Designing a minibinder against a Spartinivicinus winged helix-turn-helix transcriptional regulator

Target sequence: MHKEDLGMSLVQFAALLTIAREEGQGITEVKDRLGLPKATGTRTITALTERAGPGKEGYGLVDVRFDPMDARRKGLYLNEAGKEFVAKYVNMI

Starting binder: SELEKIVERIIKRILSMPPSELSSSLDVLVEVAKLFLEEVEEPTEKFIPLVAFMAKQMFLAILKGGGSSGKNRRRYRKVLRAVREYLRRR

A model of the two together, with the target as the first chain:
Amino acid sequence: MHKEDLGMSLVQFAALLTIAREEGQGITEVKDRLGLPKATGTRTITALTERAGPGKEGYGLVDVRFDPMDARRKGLYLNEAGKEFVAKYVNMI
Amino acid sequence: SELEKIVERIIKRILSMPPSELSSSLDVLVEVAKLFLEEVEEPTEKFIPLVAFMAKQMFLAILKGGGSSGKNRRRYRKVLRAVREYLRRR
Repeated sequence: MHKEDLGMSLVQFAALLTIAREEGQGITEVKDRLGLPKATGTRTITALTERAGPGKEGYGLVDVRFDPMDARRKGLYLNEAGKEFVAKYVNMI
Repeated sequence: SELEKIVERIIKRILSMPPSELSSSLDVLVEVAKLFLEEVEEPTEKFIPLVAFMAKQMFLAILKGGGSSGKNRRRYRKVLRAVREYLRRR
């Protein structure tokens, strides 16, 4: 019997780590690095933000920030909760 | 078991990567997680502790070896032994 589950899937965990490795990436870039189909990639990454979908809360670990040079470009960044979450696993090593 | 075979393949693949791609513990975590997504049909959150443990063992092995490819068989066996023990105790 494992300890209490994180509630996060392995693909969501991998996406979070991929974002942590290089902040500022877009959704397409992160999904491509993970080898995910477009729809799956979008769902996976969106679940890490404050809102996983219409009326559905996400994990609240990632913020989307618009590029000030191009408002159509969005970048993914860890917020403070996301940084704390990842640090647990990086420091565990 | 199937899980042990997956673990063996992942360890071999990680330890065969150029050391420049594995310069931090985060690098190793990312790569191990990605390979589990490739290998496991149903990659649930149950694998996260194993991913983290494997990444720890492999990063430590990479640090101690200084990235020398000539010692990969010894590192592989050491890491594999540690992971097998971890799985047995779970």

Nothing here has been measured: all structures and outcomes are computed predictions.

1. Problem: Binder E45 lies near the like-charged target D5, and binder K56 rests on target I93. What does E45Y/K56V do? Solution: Predicted affinity falls, so the starting design stays. Y45 lies against target D5 and L6, and V56 still meets target I93. Relieving charge repulsion apparently does not offset a cost of one or both replacements.

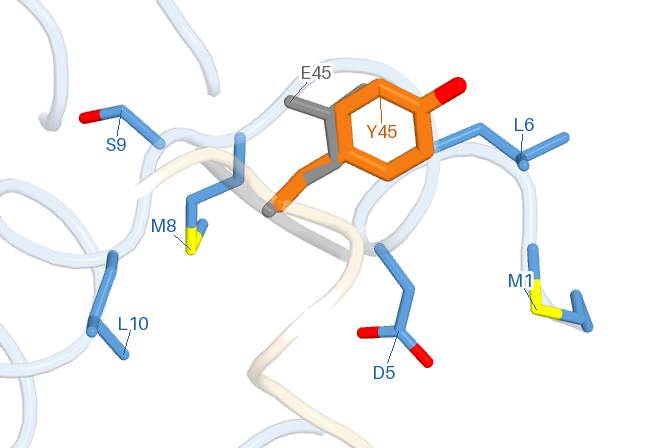
E45Y beside target D5 and L6, with the old side chain gray, the new one orange and target residues blue. Throughout, dashed lines are the polar contacts of just the one model drawn; only those that persist from model to model count as bonds in the text.

2. Problem: Binder V30 contacts target L17 and R21, while binder F36 grazes target L10. How does V30A/F36M fare? Solution: Computed binding goes up, making this the best design so far. A30 keeps the same partners and M36 settles against target L10, although binder L26 loses target L17 and binder L37 loses target L10. Flexible methionine may fit better than a rigid ring, but either replacement could be responsible.

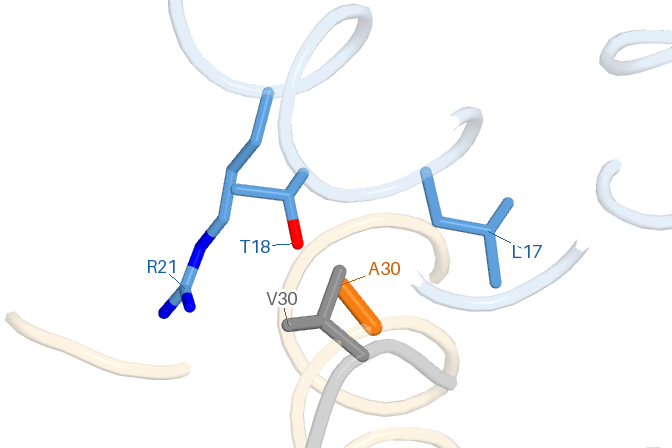
V30A near target L17, T18 and R21.

3. Problem: Binder K56 touches target I93, and binder R89 has no lasting target contact. What follows from K56R/R89S? Solution: Predicted binding is essentially unchanged, and the mutant is set aside. R56 adds a hydrogen bond to the backbone of target I93, perhaps worth little at a chain end where water can compete.

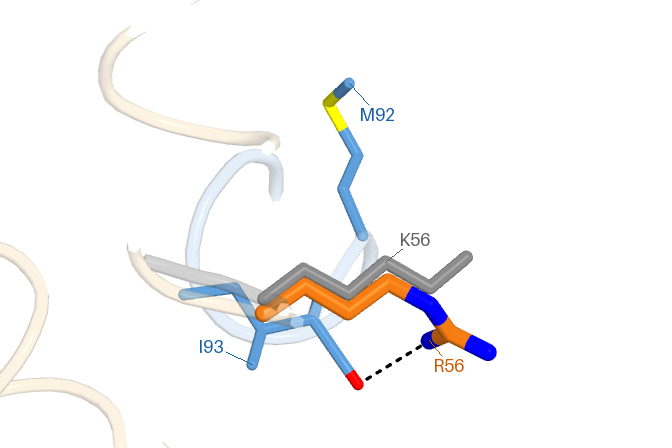
K56R beside target M92 and I93.

4. Problem: Binder L29 sits against target F13, L17 and Y89, and binder A55 just reaches target I93. What happens with L29M/A55F? Solution: The mutant is a much poorer predicted binder than the best design so far. M29 keeps those partners and F55 meets target V90, but binder S25 loses target I93. The added ring may crowd this hydrophobic patch.

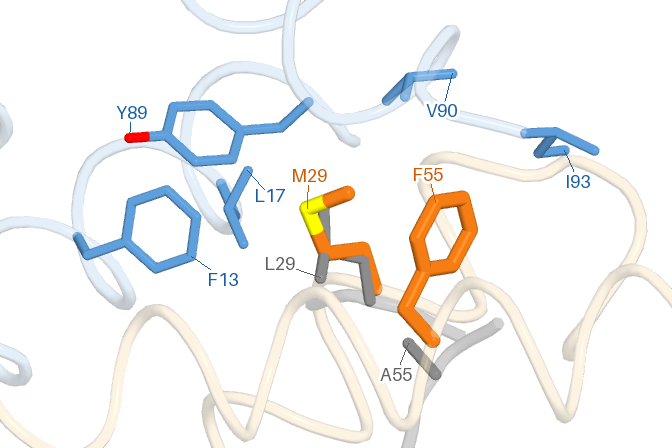
L29M/A55F among target F13, L17, Y89, V90 and I93.

5. Problem: Binder L29 contacts target F13, L17 and Y89, while binder E45 skims target M8, S9 and L10. Does L29V/E45D matter? Solution: Computed binding holds about level, and neither replacement is kept. The shorter V29 loses target Y89, D45 stays peripheral, and binder S25 loses target I93. Position 29 seems to tolerate a smaller hydrophobic residue.

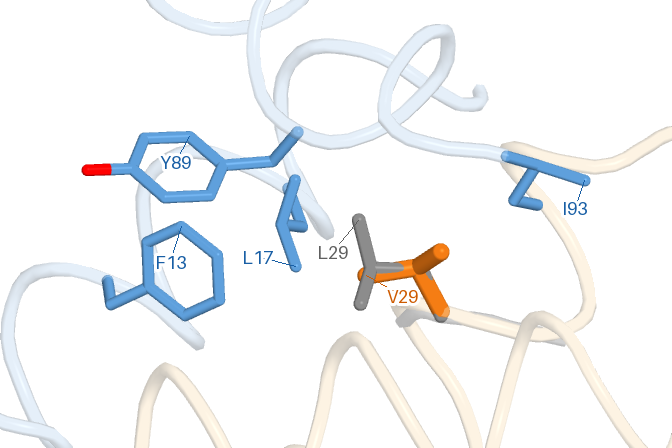
L29V near target F13, L17 and Y89.

6. Problem: Binder L37 touches target V11, and binder I48 nestles among target L10, F13 and Y89. What is the effect of L37T/I48A? Solution: Predicted binding is reduced. T37 contacts target L10 and V11, but A48 retains only target Y89. Alanine probably leaves a gap where isoleucine covered nonpolar surface.

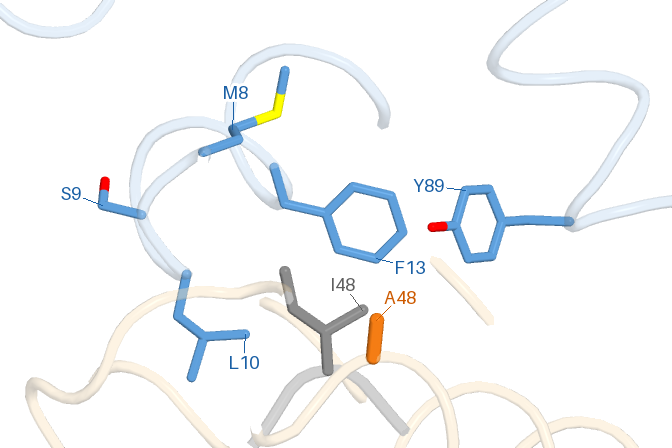
I48A near target L10, F13 and Y89.

7. Problem: Binder L26 meets target A20, R21 and V90, and binder I48 meets target L10, F13 and Y89. How does L26R/I48M compare with the best design so far? Solution: Predicted affinity falls sharply. R26 loses target R21, and M48 trades target L10 for M8. Repulsion between the arginines is plausible, though the altered fit at 48 may contribute.

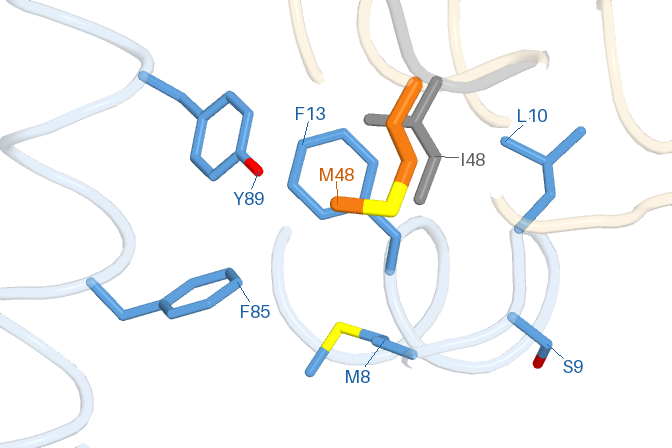
I48M among target M8, L10, F13 and Y89.

8. Problem: Binder M36 and P43 both rest on target L10, and P43 also forms a backbone-to-backbone hydrogen bond with it. What does M36Y/P43A bring? Solution: Computed binding goes down. Both new residues touch target L10, but that hydrogen bond disappears, as does one between binder E21 and target R21. Proline may hold the loop in a useful shape, and nonpolar contacts gained elsewhere do not compensate.

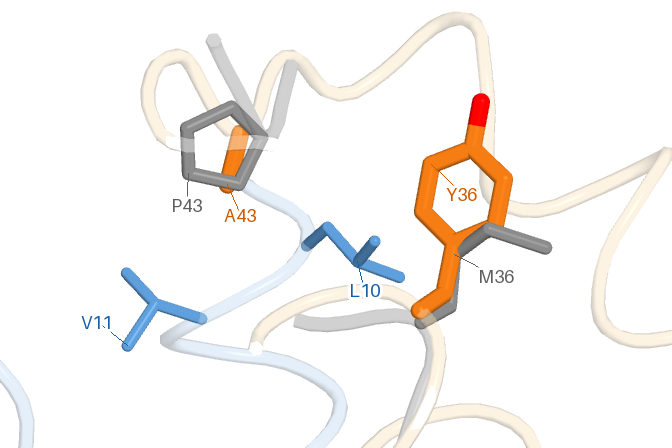
M36Y/P43A beside target L10 and V11.

9. Problem: Binder K34 hydrogen-bonds to the backbone of target R33, while binder R90 has no stable partner on the target. Where does K34M/R90W lead? Solution: Predicted binding is greatly reduced. Neither new residue holds a target contact, the binder shifts position, and its E21 loses the hydrogen bond to target R21. The lysine's bond, which methionine cannot make, likely helps anchor the binder.

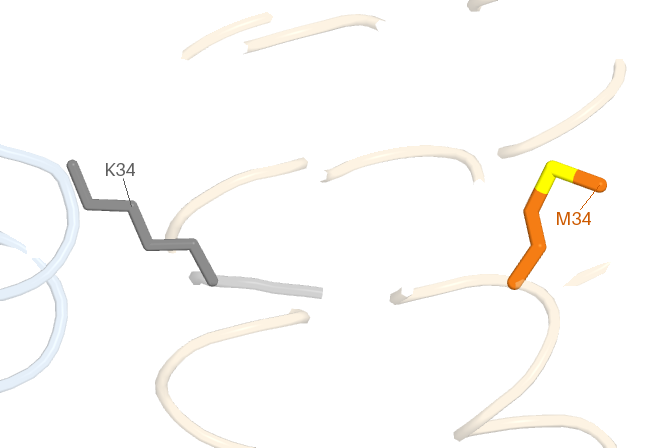
K34M, with the old binder overlaid on the new pose.

10. Problem: Binder L26 lies against target A20, R21 and V90, and binder E45 brushes target M8 through L10. What about L26V/E45K? Solution: Predicted affinity stays about the same, and the mutant is not adopted. V26 retains only target R21, and K45 remains at the fringe. Unless the effects cancel, neither leucine's reach nor the charge at 45 seems critical.

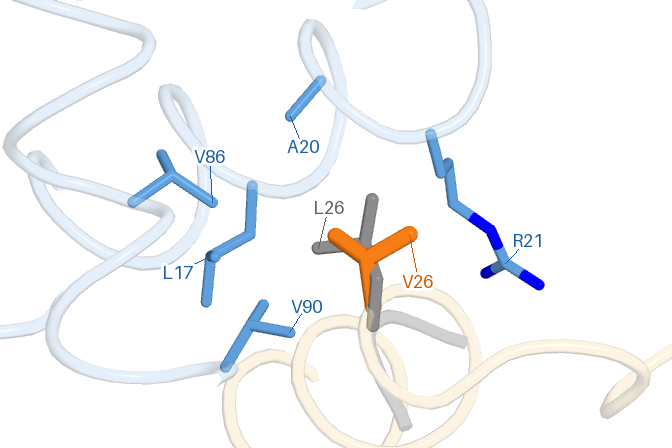
L26V near target A20, R21 and V90.

11. Problem: Binder V40 grazes target L10, which binder P43 holds through nonpolar contact and a backbone hydrogen bond. How does V40D/P43R turn out? Solution: Computed binding goes down steeply. The mutant cannot be placed reliably on the target, so its contacts are unknown. Charged residues may disrupt the loop beside this hydrophobic leucine.

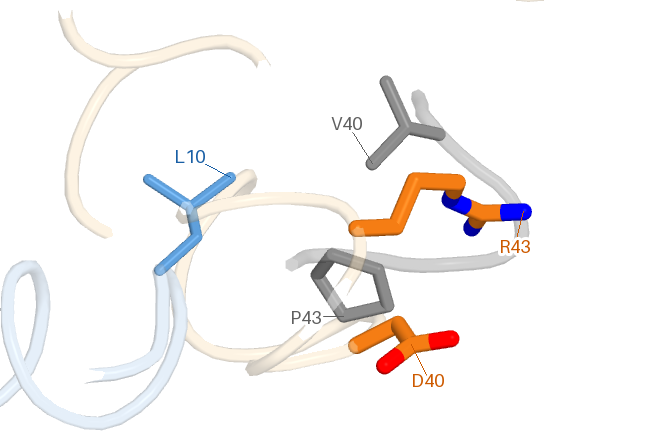
V40D/P43R near target L10, overlaid on the earlier design's pose.

12. Problem: Binder S25 touches target I93, and binder L26 touches target A20, R21 and V90. What comes of S25E/L26I? Solution: This is a far poorer predicted binder, with no trustworthy arrangement from which to read contacts. Since valine appears tolerated at 26, the likelier cause is glutamate's charge beside the target's hydrophobic last residue.

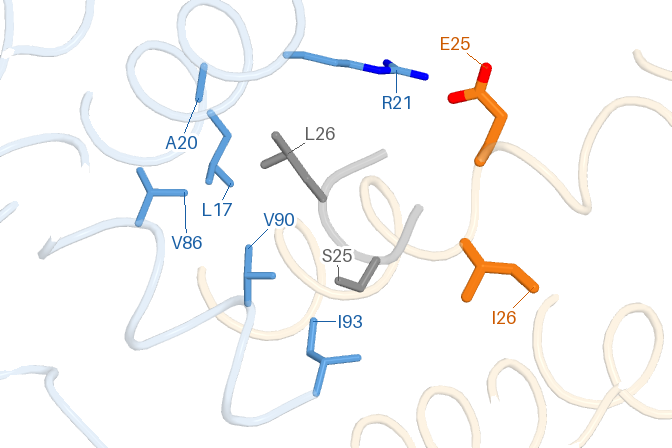
S25E/L26I near target A20, R21, V90 and I93, overlaid on the earlier design's pose.

13. Problem: Binder S25 rests on target I93, and binder E45 skims target M8 through L10. What does S25P/E45S do? Solution: Predicted affinity rises, and this becomes the best design so far, with V30A/F36M retained. P25 contacts target V90 as well as I93, while S45 only brushes the target. Proline's nonpolar ring may suit this patch, and serine may ease repulsion from target D5; their contributions cannot be separated.

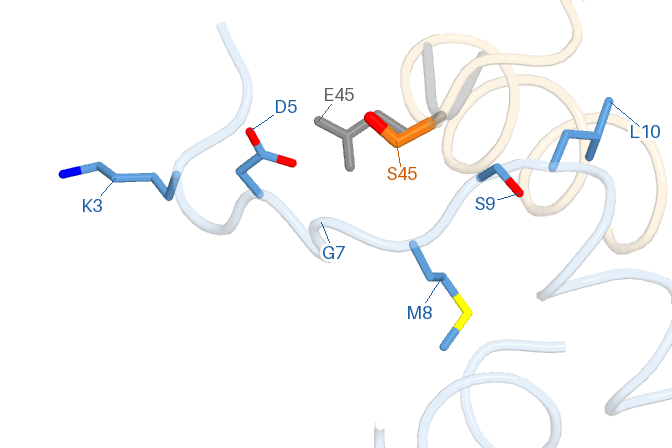
E45S near target D5, M8, S9 and L10.

14. Problem: Binder V7 makes no persistent target contact, and binder K56 leans on target I93. Does V7A/K56R make a difference? Solution: Predicted binding is about unchanged, so neither replacement carries forward. R56 keeps target I93 and hydrogen-bonds to the backbone of target M92, while binder A55 gains target I93. Again, an extra bond at this chain end seems to add little.

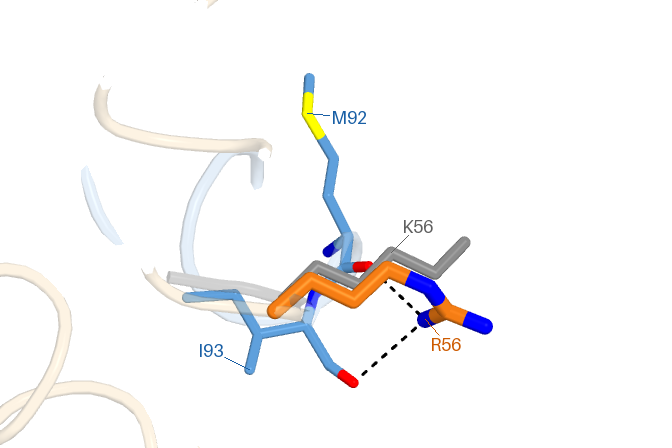
K56R next to target M92 and I93.

15. Problem: Binder L29 now contacts target F13, L17, Y89 and I93, and binder L37 contacts target V11. How does L29F/L37M fare? Solution: Computed binding goes down. F29 adds target V90, and M37 adds target L10, L34 and L36. These gains do not explain the decline, though the ring may be too bulky.

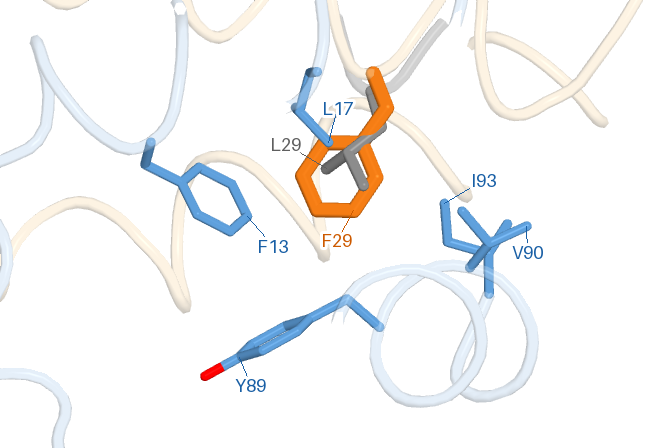
L29F among target F13, L17, Y89, V90 and I93.

16. Problem: Binder E31 forms a salt bridge with target R21, and binder A33 sits on target A14. What results from E31L/A33P? Solution: The mutant is a poorer predicted binder. L31 touches target R21 without pairing charges, and P33 adds target F13. Losing the salt bridge or straining the helix with an internal proline probably outweighs the nonpolar contacts gained here and elsewhere.

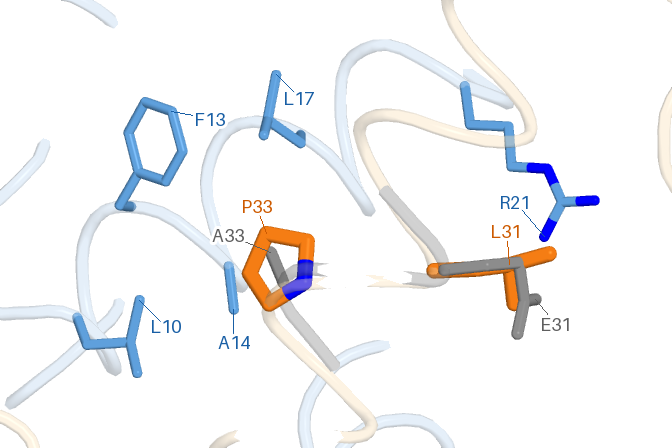
E31L/A33P near target F13, A14 and R21.

17. Problem: Binder L29 lies among target F13, L17, Y89 and I93, while binder V51 lightly touches target L10 and F13. What happens with L29F/V51T? Solution: Predicted affinity falls a long way. F29 keeps the same partners and T51 grazes only target L10, while binder F47 loses target L10 and binder I48 loses target Y89. Bulk at 29, polarity at 51 or both may unsettle the binder's third helix.

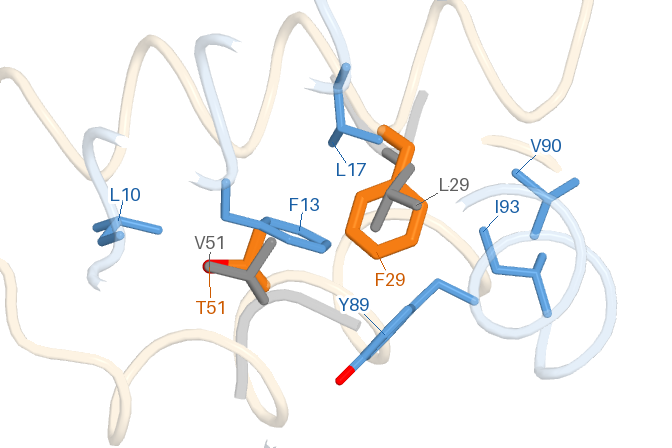
L29F/V51T near target L10, F13, L17 and Y89.

The best design overall carries S25P/V30A/F36M/E45S and is a better predicted binder than the start, with a confidently modelled interface: SELEKIVERIIKRILSMPPSELSSPLDVLAEVAKLMLEEVEEPTSKFIPLVAFMAKQMFLAILKGGGSSGKNRRRYRKVLRAVREYLRRR

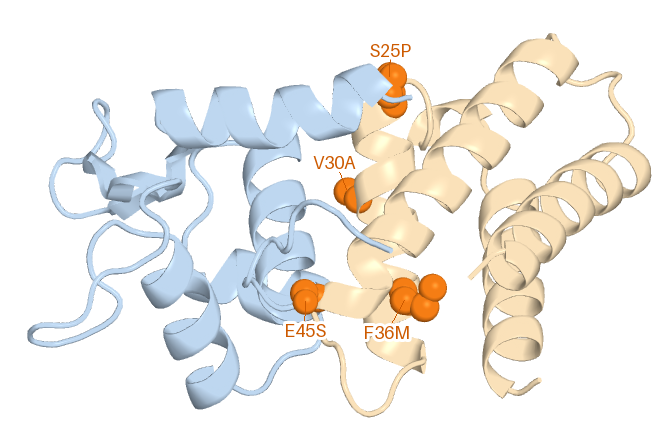
The final complex, with the target pale blue, the binder pale orange and side chains that differ from the start as orange spheres.

The predictions favor a closely fitted hydrophobic face with polar anchors, though every mutant pairs replacements, so individual preferences are inferred. Medium aliphatic side chains at binder 29 and 48 cover target F13 and Y89. Binder M36, P43 and F47 surround target L10, with P43 adding a backbone hydrogen bond. Nonpolar residues at binder 25 and 26 meet target V90, and a small one at 30 fits against target L17. Acidic binder D27 and E31 pair with target R21, and binder K34 bonds to the backbone of target R33.

The predictions disfavor added bulk around binder 29 and 55, alanine at 48, charges at 25, 26, 40 or 43, proline at 33, and loss of the polar anchors. Extra contacts alone do not ensure improved predicted binding.